A minibinder for a bacterial peptidyl-prolyl cis-trans isomerase

The surface that the binder covers on this bacterial peptidyl-prolyl cis-trans isomerase has two main parts: an exposed strand edge flanked by hydrophobic side chains and arginines, and a pocket lined with aromatic residues. All structures and binding effects described here are computed, and none has been measured.

Target sequence: MTIAENTIAENKVVTLHYKLTDNEGAVIDQSDDGSFLYLHGAQNIIPGLENALTGKTNGDELSVSVSPEEGYGEHDDSRVASVPRDRFPADGEIEPGMQFRAQSPEGEMDVVTVTEVSDATVTVDSNHPLAGVQLNFEVKIVDIRDATAEELEHGHAHGPEGHHHH

Starting binder, 79 residues: QKNKFLDKEKLKPIKLEYKKENGKRKFIVYDYDYEDGKYKVYEYTFYADSYGVYYEKDDYDDLGKDFKEYIERNYNFLR

A model of the two together, with the target as the first chain:
């Protein structure tokens, strides 16, 4: 006899505790107060994590490692560029790790991070901050409920505090 | 290559911080103001899902509009 355990499946709203780290153990993000929920099957979370959570039940704890390919992508060298030094403010020291806003005349915006400085140029990187990073999740499943018709219609979970952006 | 779109103007210093406080995500922008010669600080409290990034308070300037798309691409850690 199969017990109808409340398991994670499409159209469930799941509440998680999680801790996300990189391979050096640095904490990237975490939630442990019951405030994070998502709608399963709606691409609300990273596919690698969503796939690992499918079929789990309340109280389950798991470690999930997500490759860069399944996370935020591999580091893309074409997003690294050398920029003439005179494009930077004349007064400031420029060091690796500093960030700069780059913007088109049309208002399209990106943020670039300095990786190398030379006499003539500054090398900047516009990759996602987690490009090339393996994501290590420690997860506890706190609650699983059916999505409401409104949540399904909108394609995302409505938290305990409610979201009034609709 | 993408920063070439600002060829006529110098690049503008910025600092971005992410933290979680009282169960809410915060994104802090230190935006350099050339007129004042210092960073102006903006704080955005938000949550995120696959649909987008949602600010607790719809309180942002023109820079905030550009930053919403940027945050959605780069700081929706679970999406």

Initially, binder residues 11 to 14 form backbone hydrogen bonds with target Arg87, Arg101 and Gln99. The binder's helix lies across target Met109 and Val111, while its Leu78 sits among target Tyr18, Phe36 and Phe137. Each trial mutates the parent, the best design so far, and mutations carry forward only where stated.

Trial 1. Upon p.Lys4Leu/p.Lys20Arg, the complex is predicted to form about as readily. In the binder's first strand, Arg20 keeps the lysine's hydrogen bond to the target Gln30 backbone and adds packing, while loop residue Leu4 finds target Ser126. Losses elsewhere, including the salt bridge from binder Arg73 to target Asp110, may offset these gains.

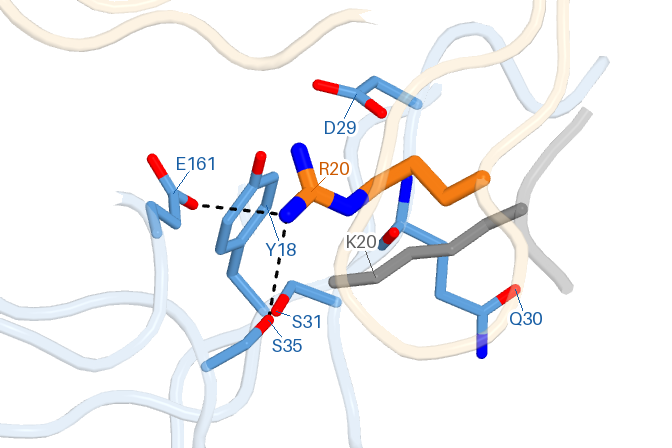
The p.Lys20Arg site, with the old side chain gray, the new one orange, and target residues including Asp29, Gln30 and Ser31 blue. Dashes in these pictures mark polar contacts in a single prediction; only those that persist from model to model count as bonds in the text.

Trial 2. The combination p.Asp7Glu/p.Leu11His/p.Asp49Asn/p.Phe67Ile weakens predicted affinity. The binder shifts, its position 7 loses a salt bridge to target Arg87, and its helix position 67 moves from target Met109 to Arg101. Binder His11 retains the leucine's contacts, but a polar ring probably suits target Phe88 and Phe100 less well. No single mutation can be blamed.

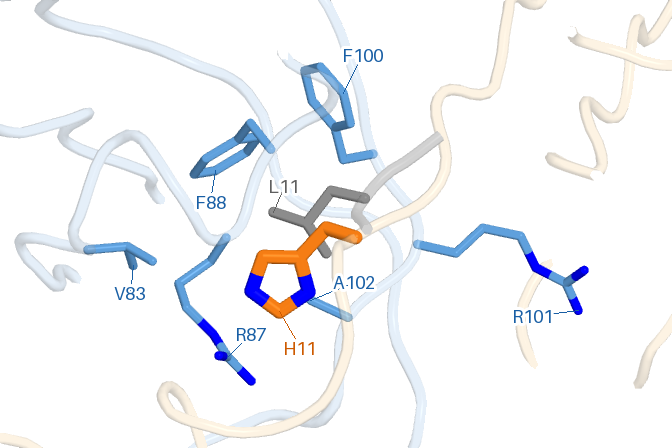
The p.Leu11His site with target Arg87, Phe88, Phe100 and Ala102.

Trial 3. As long as p.Asn74Ser/p.Arg79Trp is included, the binder is expected to track the parent closely. Its helix position 74 trades packing against target His128 and Pro129 for a backbone hydrogen bond to His128. Its terminal residue only grazes the target, whether arginine or tryptophan, so the indole seems to have little to add.

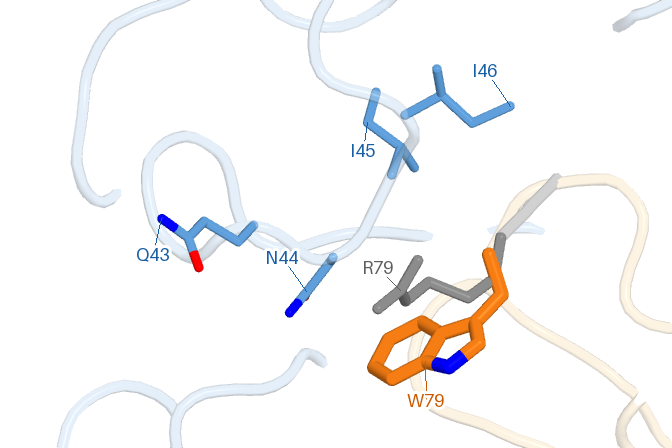
The p.Arg79Trp site with target Gln43, Asn44 and Ile46.

Trial 4. Upon p.Tyr70Gly/p.Arg73Lys, the modelled complex forms far less readily. No reliable pose emerges, so only the old contacts offer clues. In the parent's helix, Tyr70 covers target Met109, Asp110 and Val111, and Arg73 bonds to target Met109 and Asp110. Glycine removes the ring and tends to loosen helices, while lysine keeps the charge without arginine's hydrogen-bonding geometry. Either could contribute.

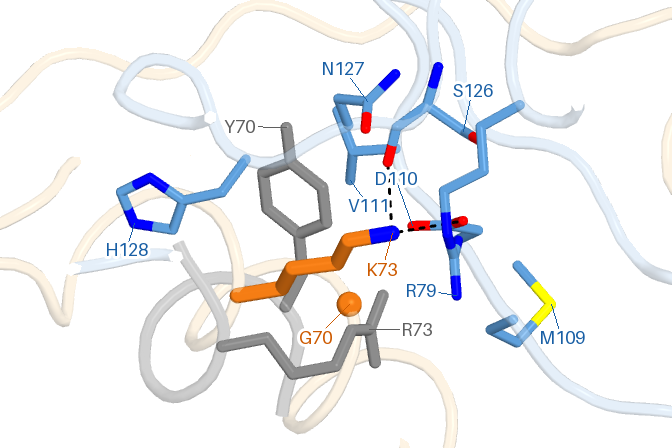
The p.Tyr70Gly/p.Arg73Lys sites with target Met109, Asp110, Val111 and His128.

Trial 5. The pair p.Lys20Glu/p.Tyr70Leu greatly weakens predicted affinity, leaving the binder's placement uncertain. Its Glu20 cannot donate the lysine's hydrogen bond to target Gln30 and would bring negative charge near target Asp29. Leucine at binder position 70 lacks a broad aromatic face. Together with trial 4, this suggests that the tyrosine matters, although neither trial isolates it.

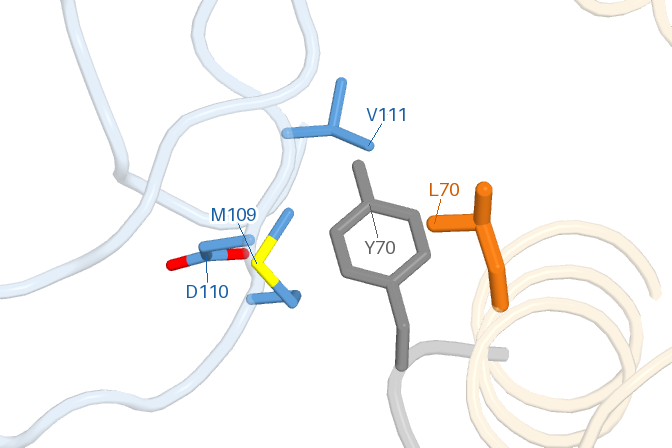
The p.Tyr70Leu site with target Met109, Asp110 and Val111.

Trial 6. With p.Asn3Gln/p.Lys10Pro/p.Leu16Glu/p.Phe77Asn included, the binder is expected to fall far short of the parent, and no dependable complex is modelled. The parent's Phe77, in the tail, rests on target Ile28 and Leu130, and its strand residue Leu16 on target Val111. Polar replacements plausibly forfeit this hydrophobic packing. Proline may also distort the binder loop where Lys10 meets target Asp86 and Arg87.

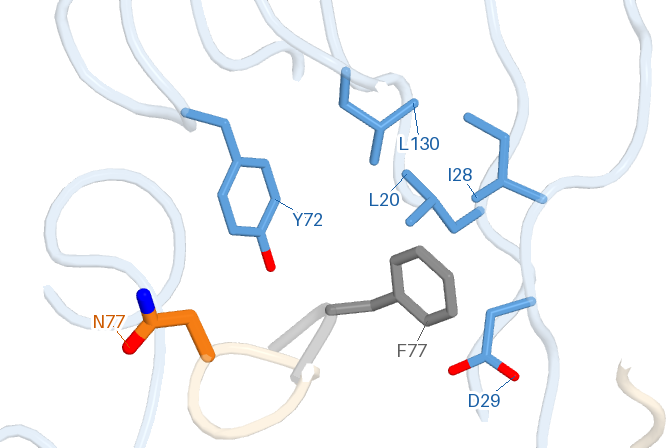
The p.Phe77Asn site, overlaid on the parent's pose, with target Ile28, Tyr72 and Leu130.

Trial 7. Upon p.Leu11Tyr/p.Ile14Lys, the complex is predicted to form far less readily, with no well-defined arrangement. Both original binder residues pair their backbones with the target's and lean on its Phe100. Tyrosine may be too large for the niche beside target Phe88, and lysine would put a positive charge on hydrophobic surface next to target Arg101.

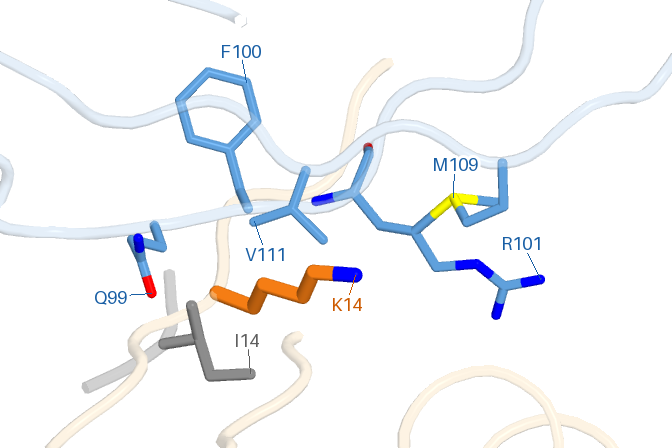
The p.Ile14Lys site with target Gln99, Phe100, Arg101 and Val111.

Trial 8. The pair p.Pro13Arg/p.Asp66Gln greatly improves predicted affinity, and this variant becomes the parent. Binder Arg13 stays against target Phe100 but leaves Pro89, while binder Gln66 stays against target Met109 but loses the hydrogen bond to Gln103. Elsewhere, binder Ser50 gains a hydrogen bond to the target Leu37 backbone. These contacts hardly explain so large a gain. Removing proline may regularize the pairing strand, and removing the helix aspartate may ease repulsion from target Glu108 and Asp110.

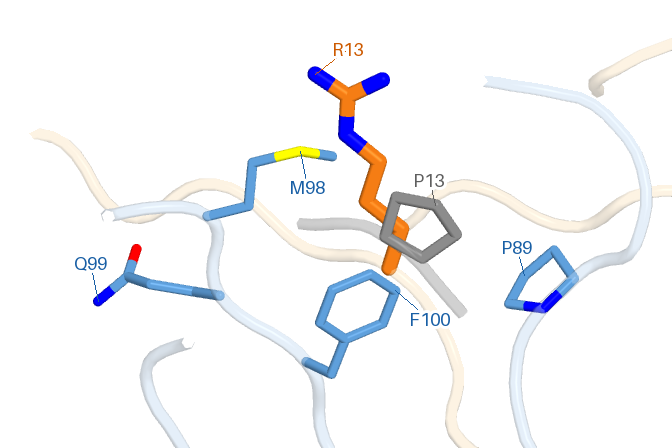
The p.Pro13Arg site with target Pro89, Gln99 and Phe100.

Trial 9. As long as p.Lys4Arg/p.Phe5Leu/p.Glu9Phe/p.Lys24His is included, predicted binding stays close to the parent's. Binder position 5 leaves target Val83, Val112 and Val124 for the region around Ser104 and Met109. Binder position 4 loses its contacts, while Phe9 picks up target Ser104 and Pro105. The amino-terminal loop appears able to settle in several comparable ways.

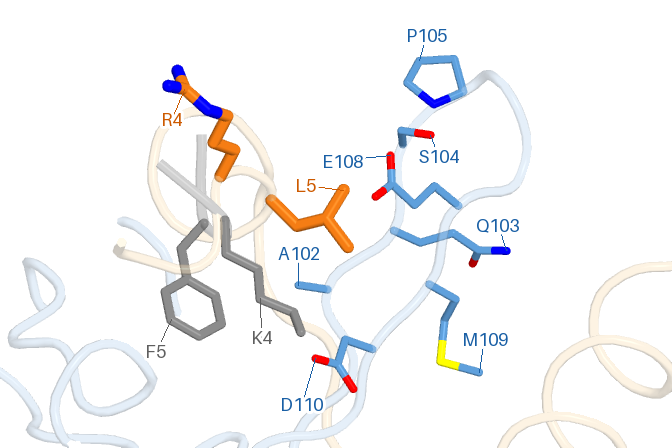
The p.Lys4Arg/p.Phe5Leu sites with target Ala102, Ser104, Glu108 and Met109.

Trial 10. Upon p.Lys12Tyr/p.Glu72Asn, the modelled complex forms about as readily. Binder Tyr12 preserves both the backbone pairing and the packing with target Arg101, which suggests that the main chain does most of the work here. Binder position 72, on the helix, has no lasting target contact in either form.

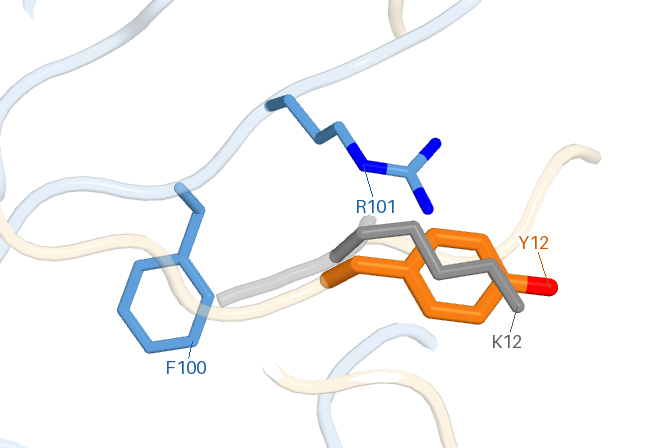
The p.Lys12Tyr site with target Phe100 and Arg101.

Trial 11. The pair p.Asp7Ser/p.Asp49Ser leaves predicted affinity essentially as it is. Binder Ser7 adds hydrogen bonds to target Gln103, and binder Ser49, in the third strand, stays at the fringe. Meanwhile binder Phe5 slides away from target Val112 and Val124. New polar bonds must compete with water, and may only compensate for the altered packing.

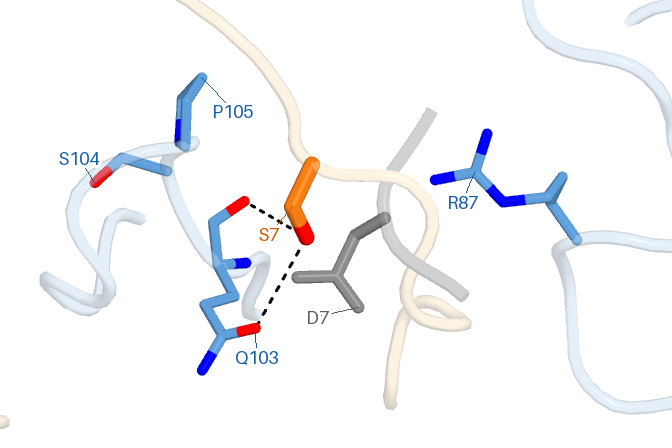
The p.Asp7Ser site with target Arg87, Gln103 and Ser104.

Trial 12. With p.Leu11Met/p.Leu16Thr included, the binder is expected to roughly match the parent. Its Met11, flexible and nonpolar, keeps the leucine's contacts and also reaches target Val83. Its Thr16 adds a side-chain hydrogen bond to target Gln99, while its Tyr70 loses packing against target Met109. The changes appear to balance.

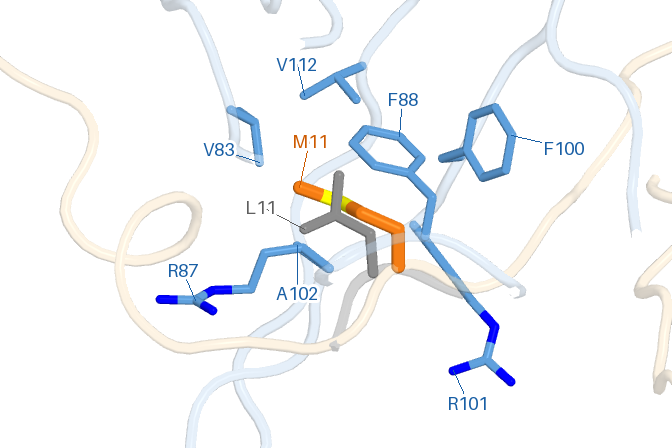
The p.Leu11Met site with target Val83, Phe88, Phe100 and Ala102.

Trial 13. Upon p.Lys4Leu/p.Lys8Ala/p.Leu16Ile/p.Leu78Pro, the complex is predicted to form more readily, and this variant becomes the parent. Binder Pro78 keeps the aromatic contacts and the backbone bond to target Ile46, and adds target Leu49. Its rigid, nonpolar ring plausibly suits the pocket. Binder position 4 leaves the like charge of target Arg79 to lie on Ala102, Glu108 and Asp110. Binder Ala8 gains a backbone bond to target Arg87, whereas binder Ile16 loses one to target Gln99. The pose also shifts, so credit cannot be assigned to one mutation.

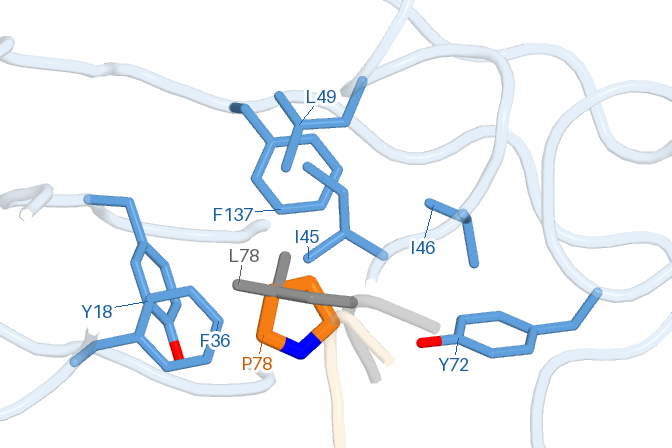
The p.Leu78Pro site with target Tyr18, Phe36, Ile46, Leu49 and Phe137.

Trial 14. The combination p.Leu4Phe/p.Asp31Ile/p.Phe67Lys/p.Arg73Lys sharply weakens predicted affinity and yields no trustworthy pose. In the parent, target Arg101 forms a salt bridge with binder Asp31, from the second strand, and lies against binder Phe67. Removing the acid and replacing the ring with a cation probably makes this site hostile to the arginine, though the other mutations may contribute.

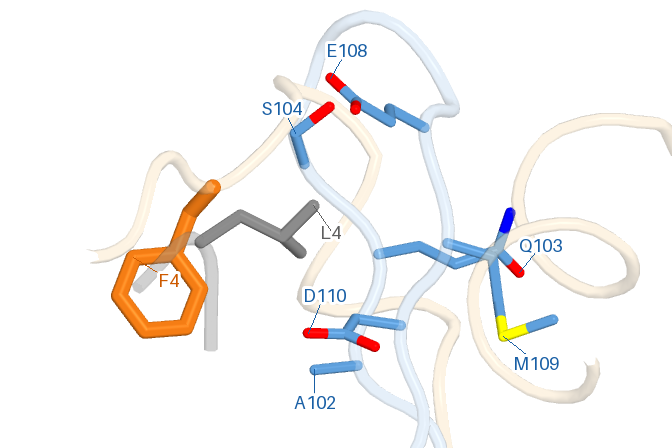
The p.Leu4Phe site, overlaid on the parent's pose, with target Ala102, Glu108 and Asp110.

Trial 15. As long as p.Glu9Asp/p.Ile14Val is included, the binder is predicted to keep pace with the parent. Its Val14, still branched and hydrophobic, retains the backbone bond to target Gln99 and the packing against Phe100, Arg101 and Val111. Either acid at binder position 9 merely brushes target Arg87.

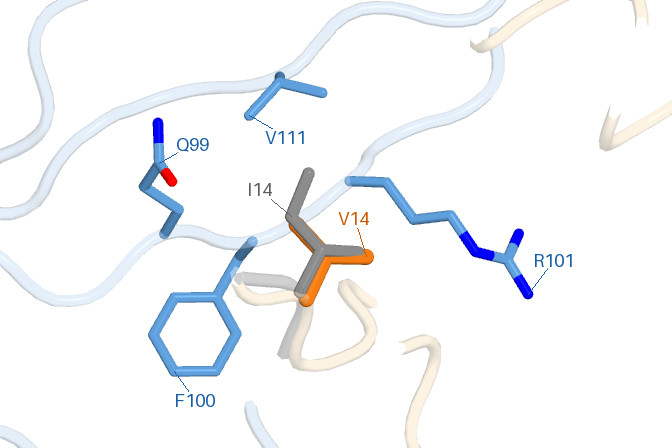
The p.Ile14Val site with target Gln99, Phe100, Arg101 and Val111.

The best design overall comes from trial 13. It carries p.Lys4Leu/p.Lys8Ala/p.Pro13Arg/p.Leu16Ile/p.Asp66Gln/p.Leu78Pro and is predicted to bind far better than the starting design, through a confidently modelled interface.

Final binder: QKNLFLDAEKLKRIKIEYKKENGKRKFIVYDYDYEDGKYKVYEYTFYADSYGVYYEKDDYDDLGKQFKEYIERNYNFPR

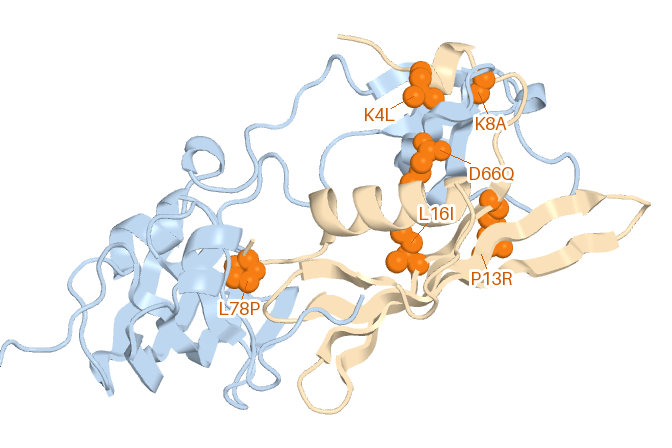
The whole final complex, with the target pale blue, the binder pale orange, and side chains that differ from the start as orange spheres.

The predictions favor a binder that pairs with the target's strand edge and also fills its aromatic pocket. Along the edge, they favor leucine or methionine at binder position 11 and isoleucine or valine at 14, while position 12 accepts lysine or tyrosine. At the pocket, they favor binder Phe77 followed by a nonpolar residue, proline in the best design. Between these sites, they support keeping binder Asp31 and Phe67 around target Arg101, and binder Tyr70 over target Val111. The largest gain comes from binder Arg13 and Gln66 together.

The changes to avoid, all inferred from combined mutations, are polar or charged replacements at the hydrophobic anchors, loss of the ring at binder position 70, and removal of the partners of target Arg101. Extra contacts in the binder's adaptable amino-terminal loop do not reliably improve predicted binding.